# Fitting a helical minibinder to the RNA-binding protein EIZ39_09855

A binder at this site must cover greasy side chains while accommodating the charges and backbone polar groups around them. Burying hydrocarbon is generally favorable, but a polar group stripped of water needs a new partner. The target is EIZ39_09855, an RNA-binding protein from Bacillota, possibly represented here by a single domain.

Target sequence: MSYEKVKQATQLTIGMKQTLKAVEQGMVKEVFVAKDADPKVTGKIALLCKEKNIPVEIVDSMKQLGKACGIEVGAATAAILIHE

Starting binder, 93 residues: SEEERIERRALRIVNRLARRIFLILEAEDDDEEEEARRRVSRIFRRLFRVYLRVRGAPERVFSRVKRKIRRIFMIFPGLIDEEVAERFRRVLQ

Predicted starting complex, target first:
């Protein structure tokens, strides 16, 4: 499932600000957006990812996404980074 | 048990500090980057004190708390003063 990818990722961003910066810099392999996040908050990242052909996956909740990242916060978005 | 109590207390503090870092960075305006770096660096200094405190705990507790602190450090890279980052790199290898 989607959360397992996030849990196993060694390099990722959590939250809108850091995820947006990473997408703009071309550093992102995949973005995750929580279904219960405010679309006004997440719409900008989704649009930018579409422009840059970055896969976006919708996940169930902000709480579960934050937990999968390893931090007990509600995260609207997260990204797995391109890493070598 | 005593080990479980030590671990639970340490992780509670670590989780609270990580939440504060997250909230600072989510609220950051572009022209407030330097102030956010200083605030986040202060929180990382508190995380380092937790690391030092648990270093003397039973190995299982130390390993679990250290792993959590490492995860936090890896999630928020490049967002702290270099002096603080070097301290963490030295101990989290």
């Amino acid at each position: 499932m989607s959360y397992e990818k996030v849990k196993q990722a060694t390099q990722l961003t959590i939250g809108m600000k850091q995820t947006l910066k990473a997408v703009e810099q071309g550093m992102v392999k995949e973005v995750f957006v929580a279904k219960d996040a405010d679309p006004k908050v997440t719409g900008k990242i989704a649009l930018l990812c579409k422009e840059k052909n970055i896969p976006v996956e919708i996940v169930d909740s902000m709480k579960q996404l934050g937990k999968a990242c390893g931090i007990e916060v509600g995260a609207a978005t997260a990204a797995i980074l391109i890493h070598e | 048990s005593e080990e479980e109590r030590i671990e639970r207390r340490a992780l509670r503090i670590v989780n609270r500090l990580a939440r504060r870092i997250f909230l600072i960075l989510e609220a950051e305006d572009d022209d407030e980057e330097e102030e956010a770096r200083r605030r986040v660096s202060r929180i990382f200094r508190r995380l380092f004190r937790v690391y030092l405190r648990v270093r003397g705990a039973p190995e299982r507790v130390f390993s679990r708390v250290k792993r959590k602190i490492r995860r936090i450090f890896m999630i928020f890279p490049g967002l702290i003063d270099e002096e603080v980052a070097e301290r963490f790199r030295r101990v989290l290898q």

All structures and binding effects described here are predicted, not measured. Each mutant is made from, and compared with, the best design so far, called the working design.

## Around the target's Lys17 and Glu72

The first substitution, Glu28→Asp, shortens a binder loop residue that only grazes target Lys17. Predicted binding is essentially unchanged. Aspartate keeps both the charge and the marginal contact, and the starting design stays.

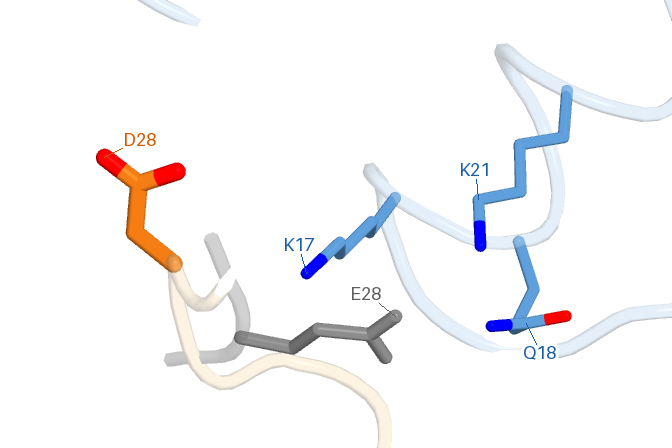
Glu28→Asp near target Lys17, Gln18 and Lys21, with the old side chain gray, the new one orange and target residues blue. Only one of the repeated predictions is pictured each time, with dashes for its possible hydrogen bonds; the text follows the consensus of the predictions, so the two can differ.

Next come Asn15→Lys and Lys68→Ser together. Asn15, in helix 1, brushes target Glu72, while Lys68, in helix 3, hydrogen-bonds to the backbone of target Gly70. This mutant is predicted to bind worse and is set aside. Lys15 lies against Glu72, but Ser68 finds no lasting partner, and binder Ile75 and Phe76 lose hydrophobic contacts. Losing the hydrogen bond may loosen helix 3, though either substitution could be responsible.

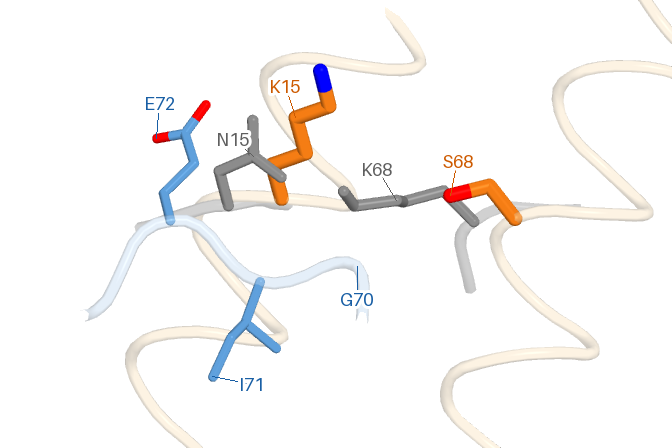
Asn15→Lys and Lys68→Ser with target Gly70, Ile71 and Glu72.

Glu26→Arg is paired with Glu28→Met. Glu26, in helix 1, rests on target Gly15 and hydrogen-bonds to the backbone of Met16 and Lys17; Glu28 is peripheral. Predicted binding is sharply reduced, and no reliable complex emerges. Removing two acids and adding a base beside a target lysine is a plausible cause, but the individual effects cannot be separated.

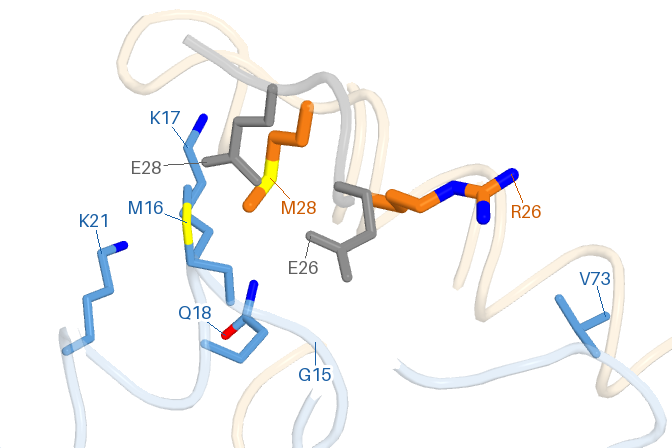
Glu26→Arg and Glu28→Met near target Gly15, Met16 and Lys17.

Glu28→Thr and Leu79→Val alter two binder loops, one skimming target Lys17 and the other packed against target Gln18. The mutant outperforms in silico and becomes the working design. Thr28 makes a backbone hydrogen bond to Lys17, and binder Asp29 forms a salt bridge with the same lysine. Val79 scarcely reaches Gln18. Elsewhere, binder Phe22 gains target Ile71, while binder Ile75 loses target Ile14. A better-seated loop around Lys17 could explain the gain, although neither substitution is tested alone.

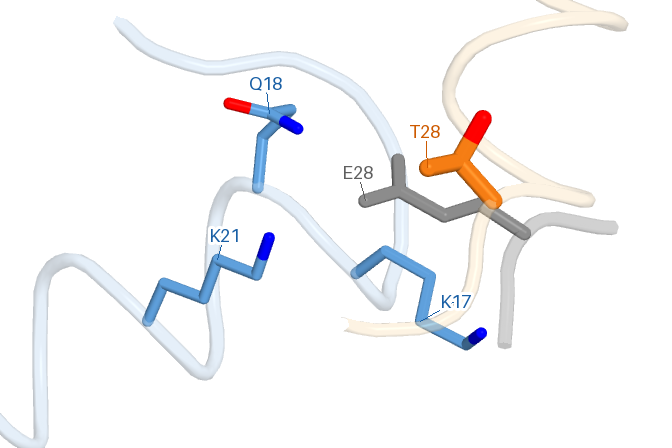
Glu28→Thr with target Lys17, Gln18 and Lys21.

Asp31→Glu changes a loop residue with no persistent target contact, and the accompanying Ile72→Val trims a helix 3 residue at the edge of target Ile71. Predicted binding hardly moves, so neither is kept. Both new residues remain as peripheral as the old ones.

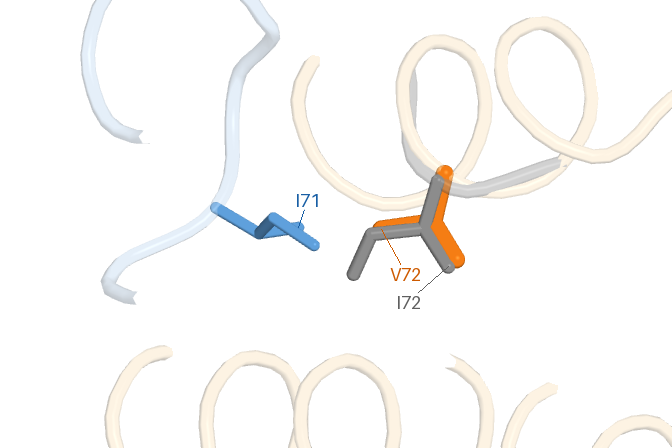
Ile72→Val beside target Ile71.

Asn15→Lys now returns alone, again replacing a glancing contact with target Glu72. The mutant is predicted to bind more weakly and is dropped. Lysine does form a salt bridge with Glu72, but binder Phe22 and Ile75 both lose target Ile71, with Ile75 regaining Ile14. An exposed ion pair competes with water and may be worth less than the packing it disturbs.

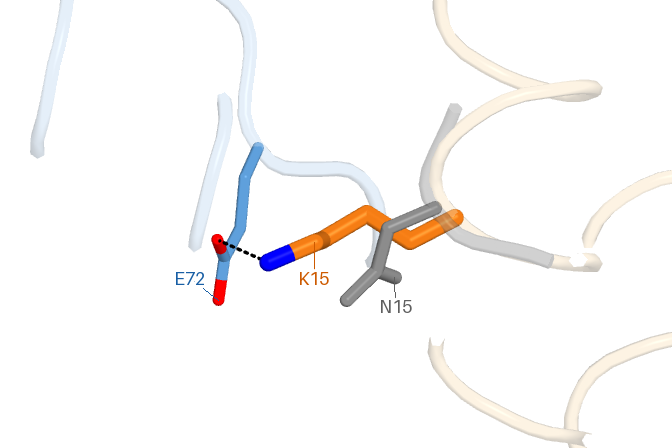
Asn15→Lys beside target Glu72.

Glu26→Val puts a small hydrocarbon where glutamate lies against target Gly15 and Met16 and bonds to the backbone of Met16 and Lys17. It underperforms badly in silico and is discarded, with no dependable binding arrangement. Backbone NH groups at the start of a helix often need an acceptor, which a carboxylate can supply and a valine side chain cannot.

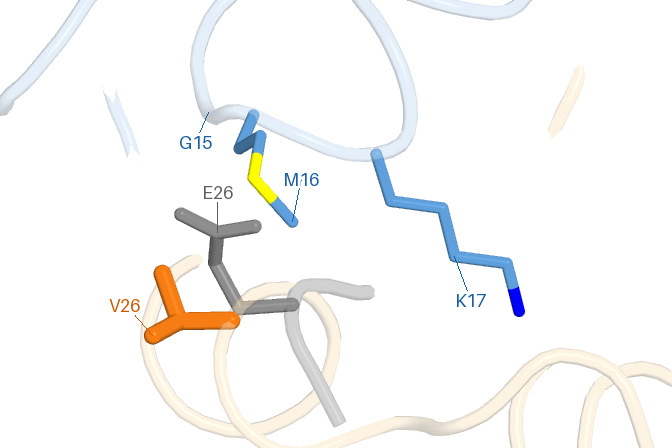
Glu26→Val with target Gly15, Met16 and Lys17.

## Along the binder's first helix

Leu23→Tyr enlarges a residue that has no consistent contact with the target. This mutant is predicted to bind better and takes over as the working design. The tyrosine packs against target Val73, so its longer reach probably lets it cover nonpolar surface that leucine misses.

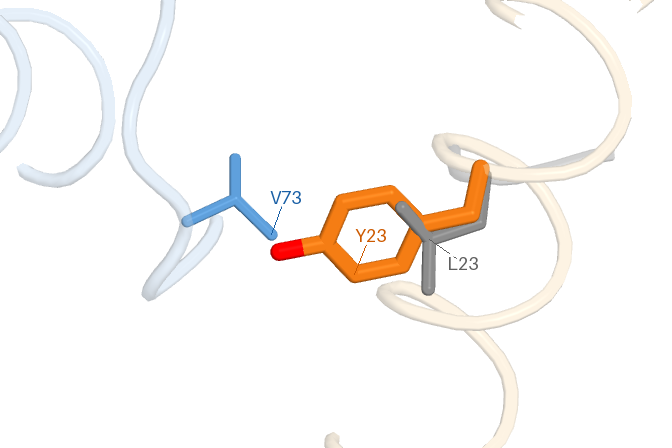
Leu23→Tyr beside target Val73.

Glu26→Lys reverses the charge facing the backbone of target Met16 and Lys17. Predicted binding is greatly reduced, and the glutamate stays. Lys26 holds no stable contact, binder Phe22 loses target Gly15, and the salt bridge to Lys17 passes from binder Asp29 to Asp30. Arginine, valine and lysine all lack a side-chain acceptor, which suggests that the missing hydrogen bonding matters beyond any charge repulsion.

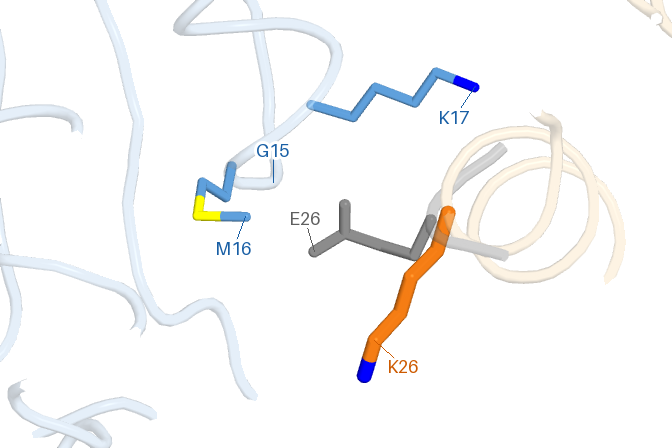
Glu26→Lys with target Gly15, Met16 and Lys17.

Ala18→Trp and Arg19→Lys change neighbors that sit against target Ile71 and Val73, respectively. The pair is predicted to bind much worse and is not kept. Trp18 touches both Ile14 and Ile71, and Lys19 retains Val73, but binder Tyr23, Ile75 and Phe76 each lose a contact. The bulky indole may wedge the surfaces apart, although a contribution from Lys19 cannot be excluded.

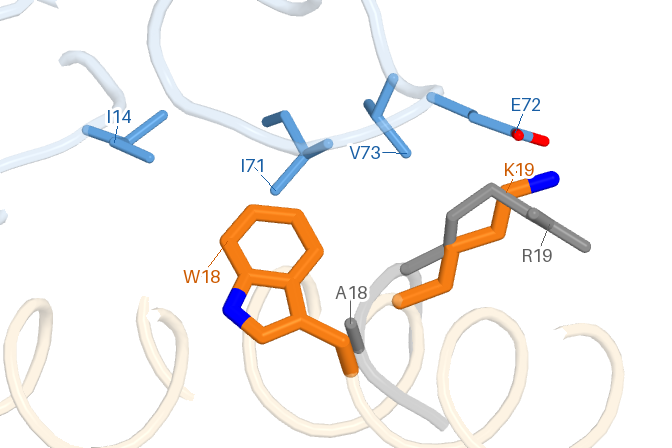
Ala18→Trp and Arg19→Lys with target Ile14, Ile71, Glu72 and Val73.

Ala18→Gln with Tyr23→Lys replaces residues touching target Ile71 and Val73. Here predicted binding falls steeply, no convincing complex forms, and the working design stands. Both substitutions put strongly polar groups against hydrocarbon, so either could be costly.

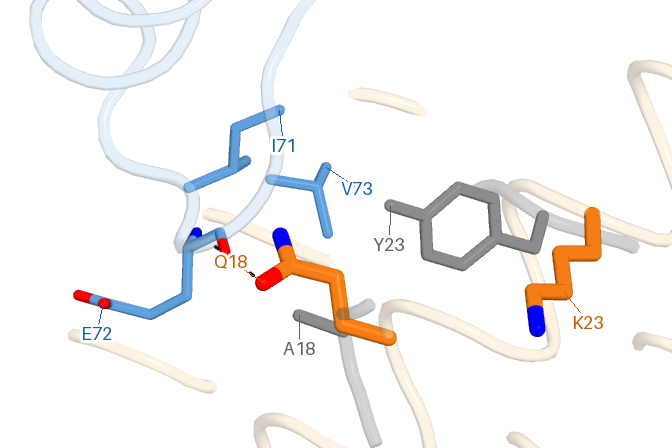
Ala18→Gln and Tyr23→Lys near target Ile71, Glu72 and Val73.

## The third helix and the loop beyond

Pro77→Lys changes a helix 3 residue that lightly touches target Leu12 and Leu81. Predicted binding is improved, and this becomes the working design. Lys77 merely brushes target Gln11, so its contacts do not explain the gain. Removing proline's backbone constraint might help the helix settle.

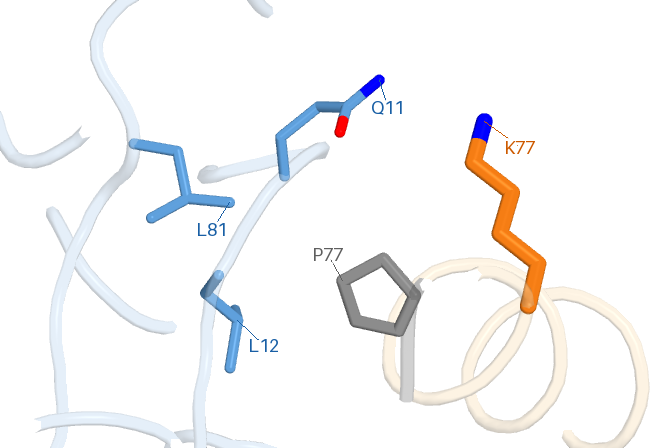
Pro77→Lys near target Gln11, Leu12 and Leu81.

Arg71→Glu replaces a helix 3 residue that hydrogen-bonds to the backbone of target Val6, Ala9, Ala68 and Cys69. The mutant is predicted to bind far more weakly and is set aside. Glu71 has no lasting partner, and binder Ile75 loses target Leu12. Arginine's guanidinium can donate to several carbonyl oxygens at once, whereas a shorter carboxylate would likely be repelled by them.

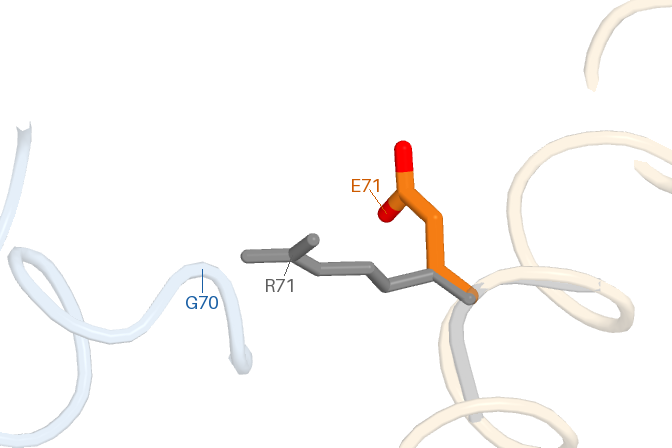
Arg71→Glu near target Gly70, with the old binder laid onto the new pose.

Val79→Thr adds polarity to a loop residue just within reach of target Gln18. The two designs perform about equally in silico, and valine is retained. Threonine makes the same faint contact, consistent with an undemanding edge position.

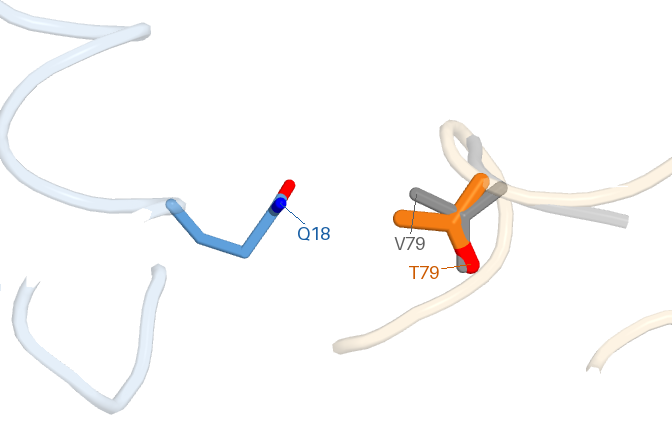
Val79→Thr beside target Gln18.

## Phenylalanines facing the target's Ile14

Phe22→Met exchanges a helix 1 ring, lying across target Ile14, Gly15 and Val73, for a flexible chain. Predicted binding is strongly reduced, so the ring stays. Methionine reaches Ile14, Ile71 and Val73 but misses Gly15, and binder Ile75 shifts from Ile71 to Ile14. Glycine leaves a flat patch of backbone exposed, which an aromatic face probably covers better.

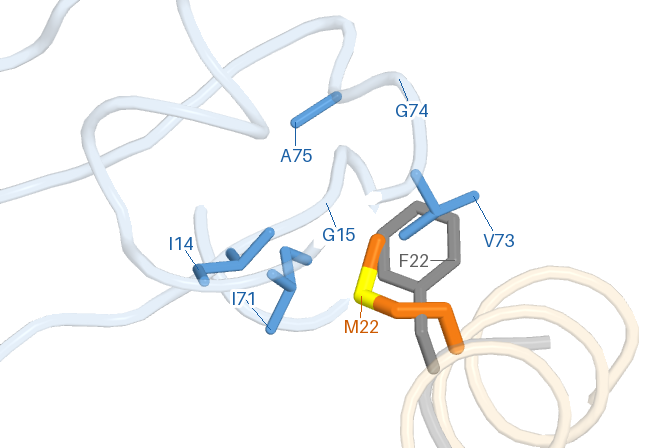
Phe22→Met with target Ile14, Gly15, Ile71 and Val73.

Phe22→Ile offers the same three target residues a shorter, branched side chain. It too is predicted to bind much worse and is dropped. Isoleucine keeps only Val73, a contact that binder Tyr23 now loses. Both replacements are hydrophobic, so shape and reach appear to matter here.

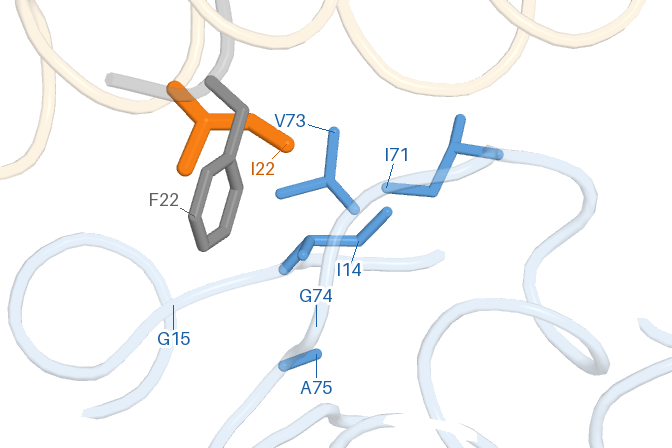
Phe22→Ile with target Ile14, Gly15, Ile71 and Val73.

Phe76→Ala removes the helix 3 ring that packs against target Ile14 and Ile71. This mutant underperforms by a wide margin in silico and is not kept. Alanine makes no sustained contact, and binder Phe22 moves from Ile14 and Gly15 toward Ile71. The two rings seem to hold each other in place.

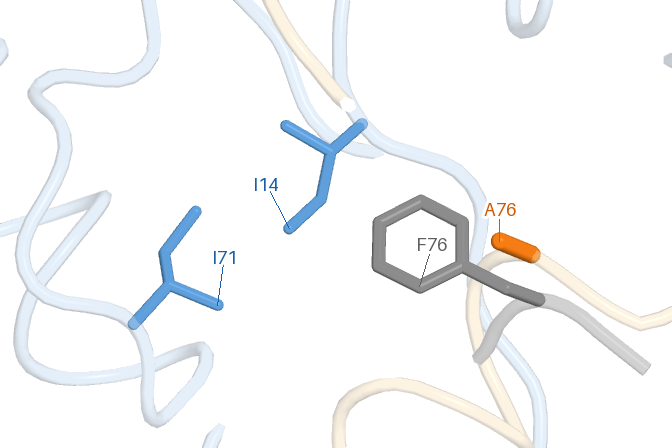
Phe76→Ala with target Ile14 and Ile71.

## What this target wants from a binder

The best design carries Leu23→Tyr, Glu28→Thr, Pro77→Lys and Leu79→Val. It is predicted to bind much more tightly than the starting design, with a confidently modelled interface.

Final sequence: SEEERIERRALRIVNRLARRIFYILEATDDDEEEEARRRVSRIFRRLFRVYLRVRGAPERVFSRVKRKIRRIFMIFKGVIDEEVAERFRRVLQ

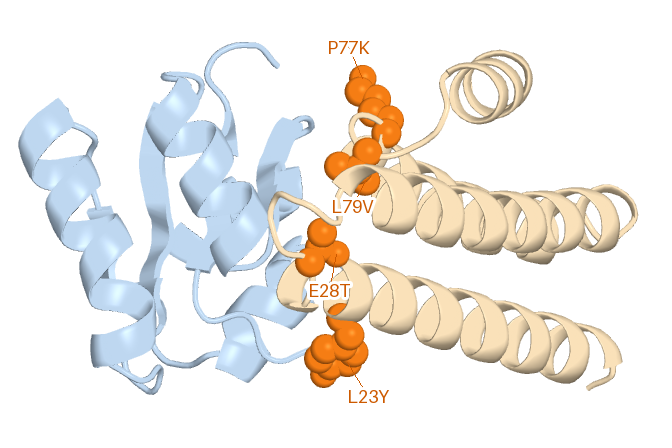
The final complex, with the target pale blue, the binder pale orange and side chains that differ from the start as orange spheres.

The predictions favor a hydrophobic center in which binder Phe22 and Phe76, alongside Ile75 and Tyr23, cover target Leu12, Ile14, Gly15, Ile71 and Val73. On either side, they favor matched partners for the target's backbone: an acceptor at binder Glu26 for the Met16 region, and a long donor at binder Arg71 for Val6, Ala9, Ala68 and Cys69.

At the rim, the favored design has binder Thr28 and Asp29 engaging target Lys17, binder Glu33 pairing with target Lys21, and lysine replacing proline at binder position 77. Keeping binder Ala18 small and Lys68 bonded to target Gly70 looks prudent, though that evidence comes only from paired substitutions. Binder positions 31, 72 and 79 tolerate the conservative changes tried.

The predictions argue against replacing either central ring with a smaller side chain, losing the acceptor at position 26, reversing the charge at position 71, or adding a surface salt bridge at the expense of central packing.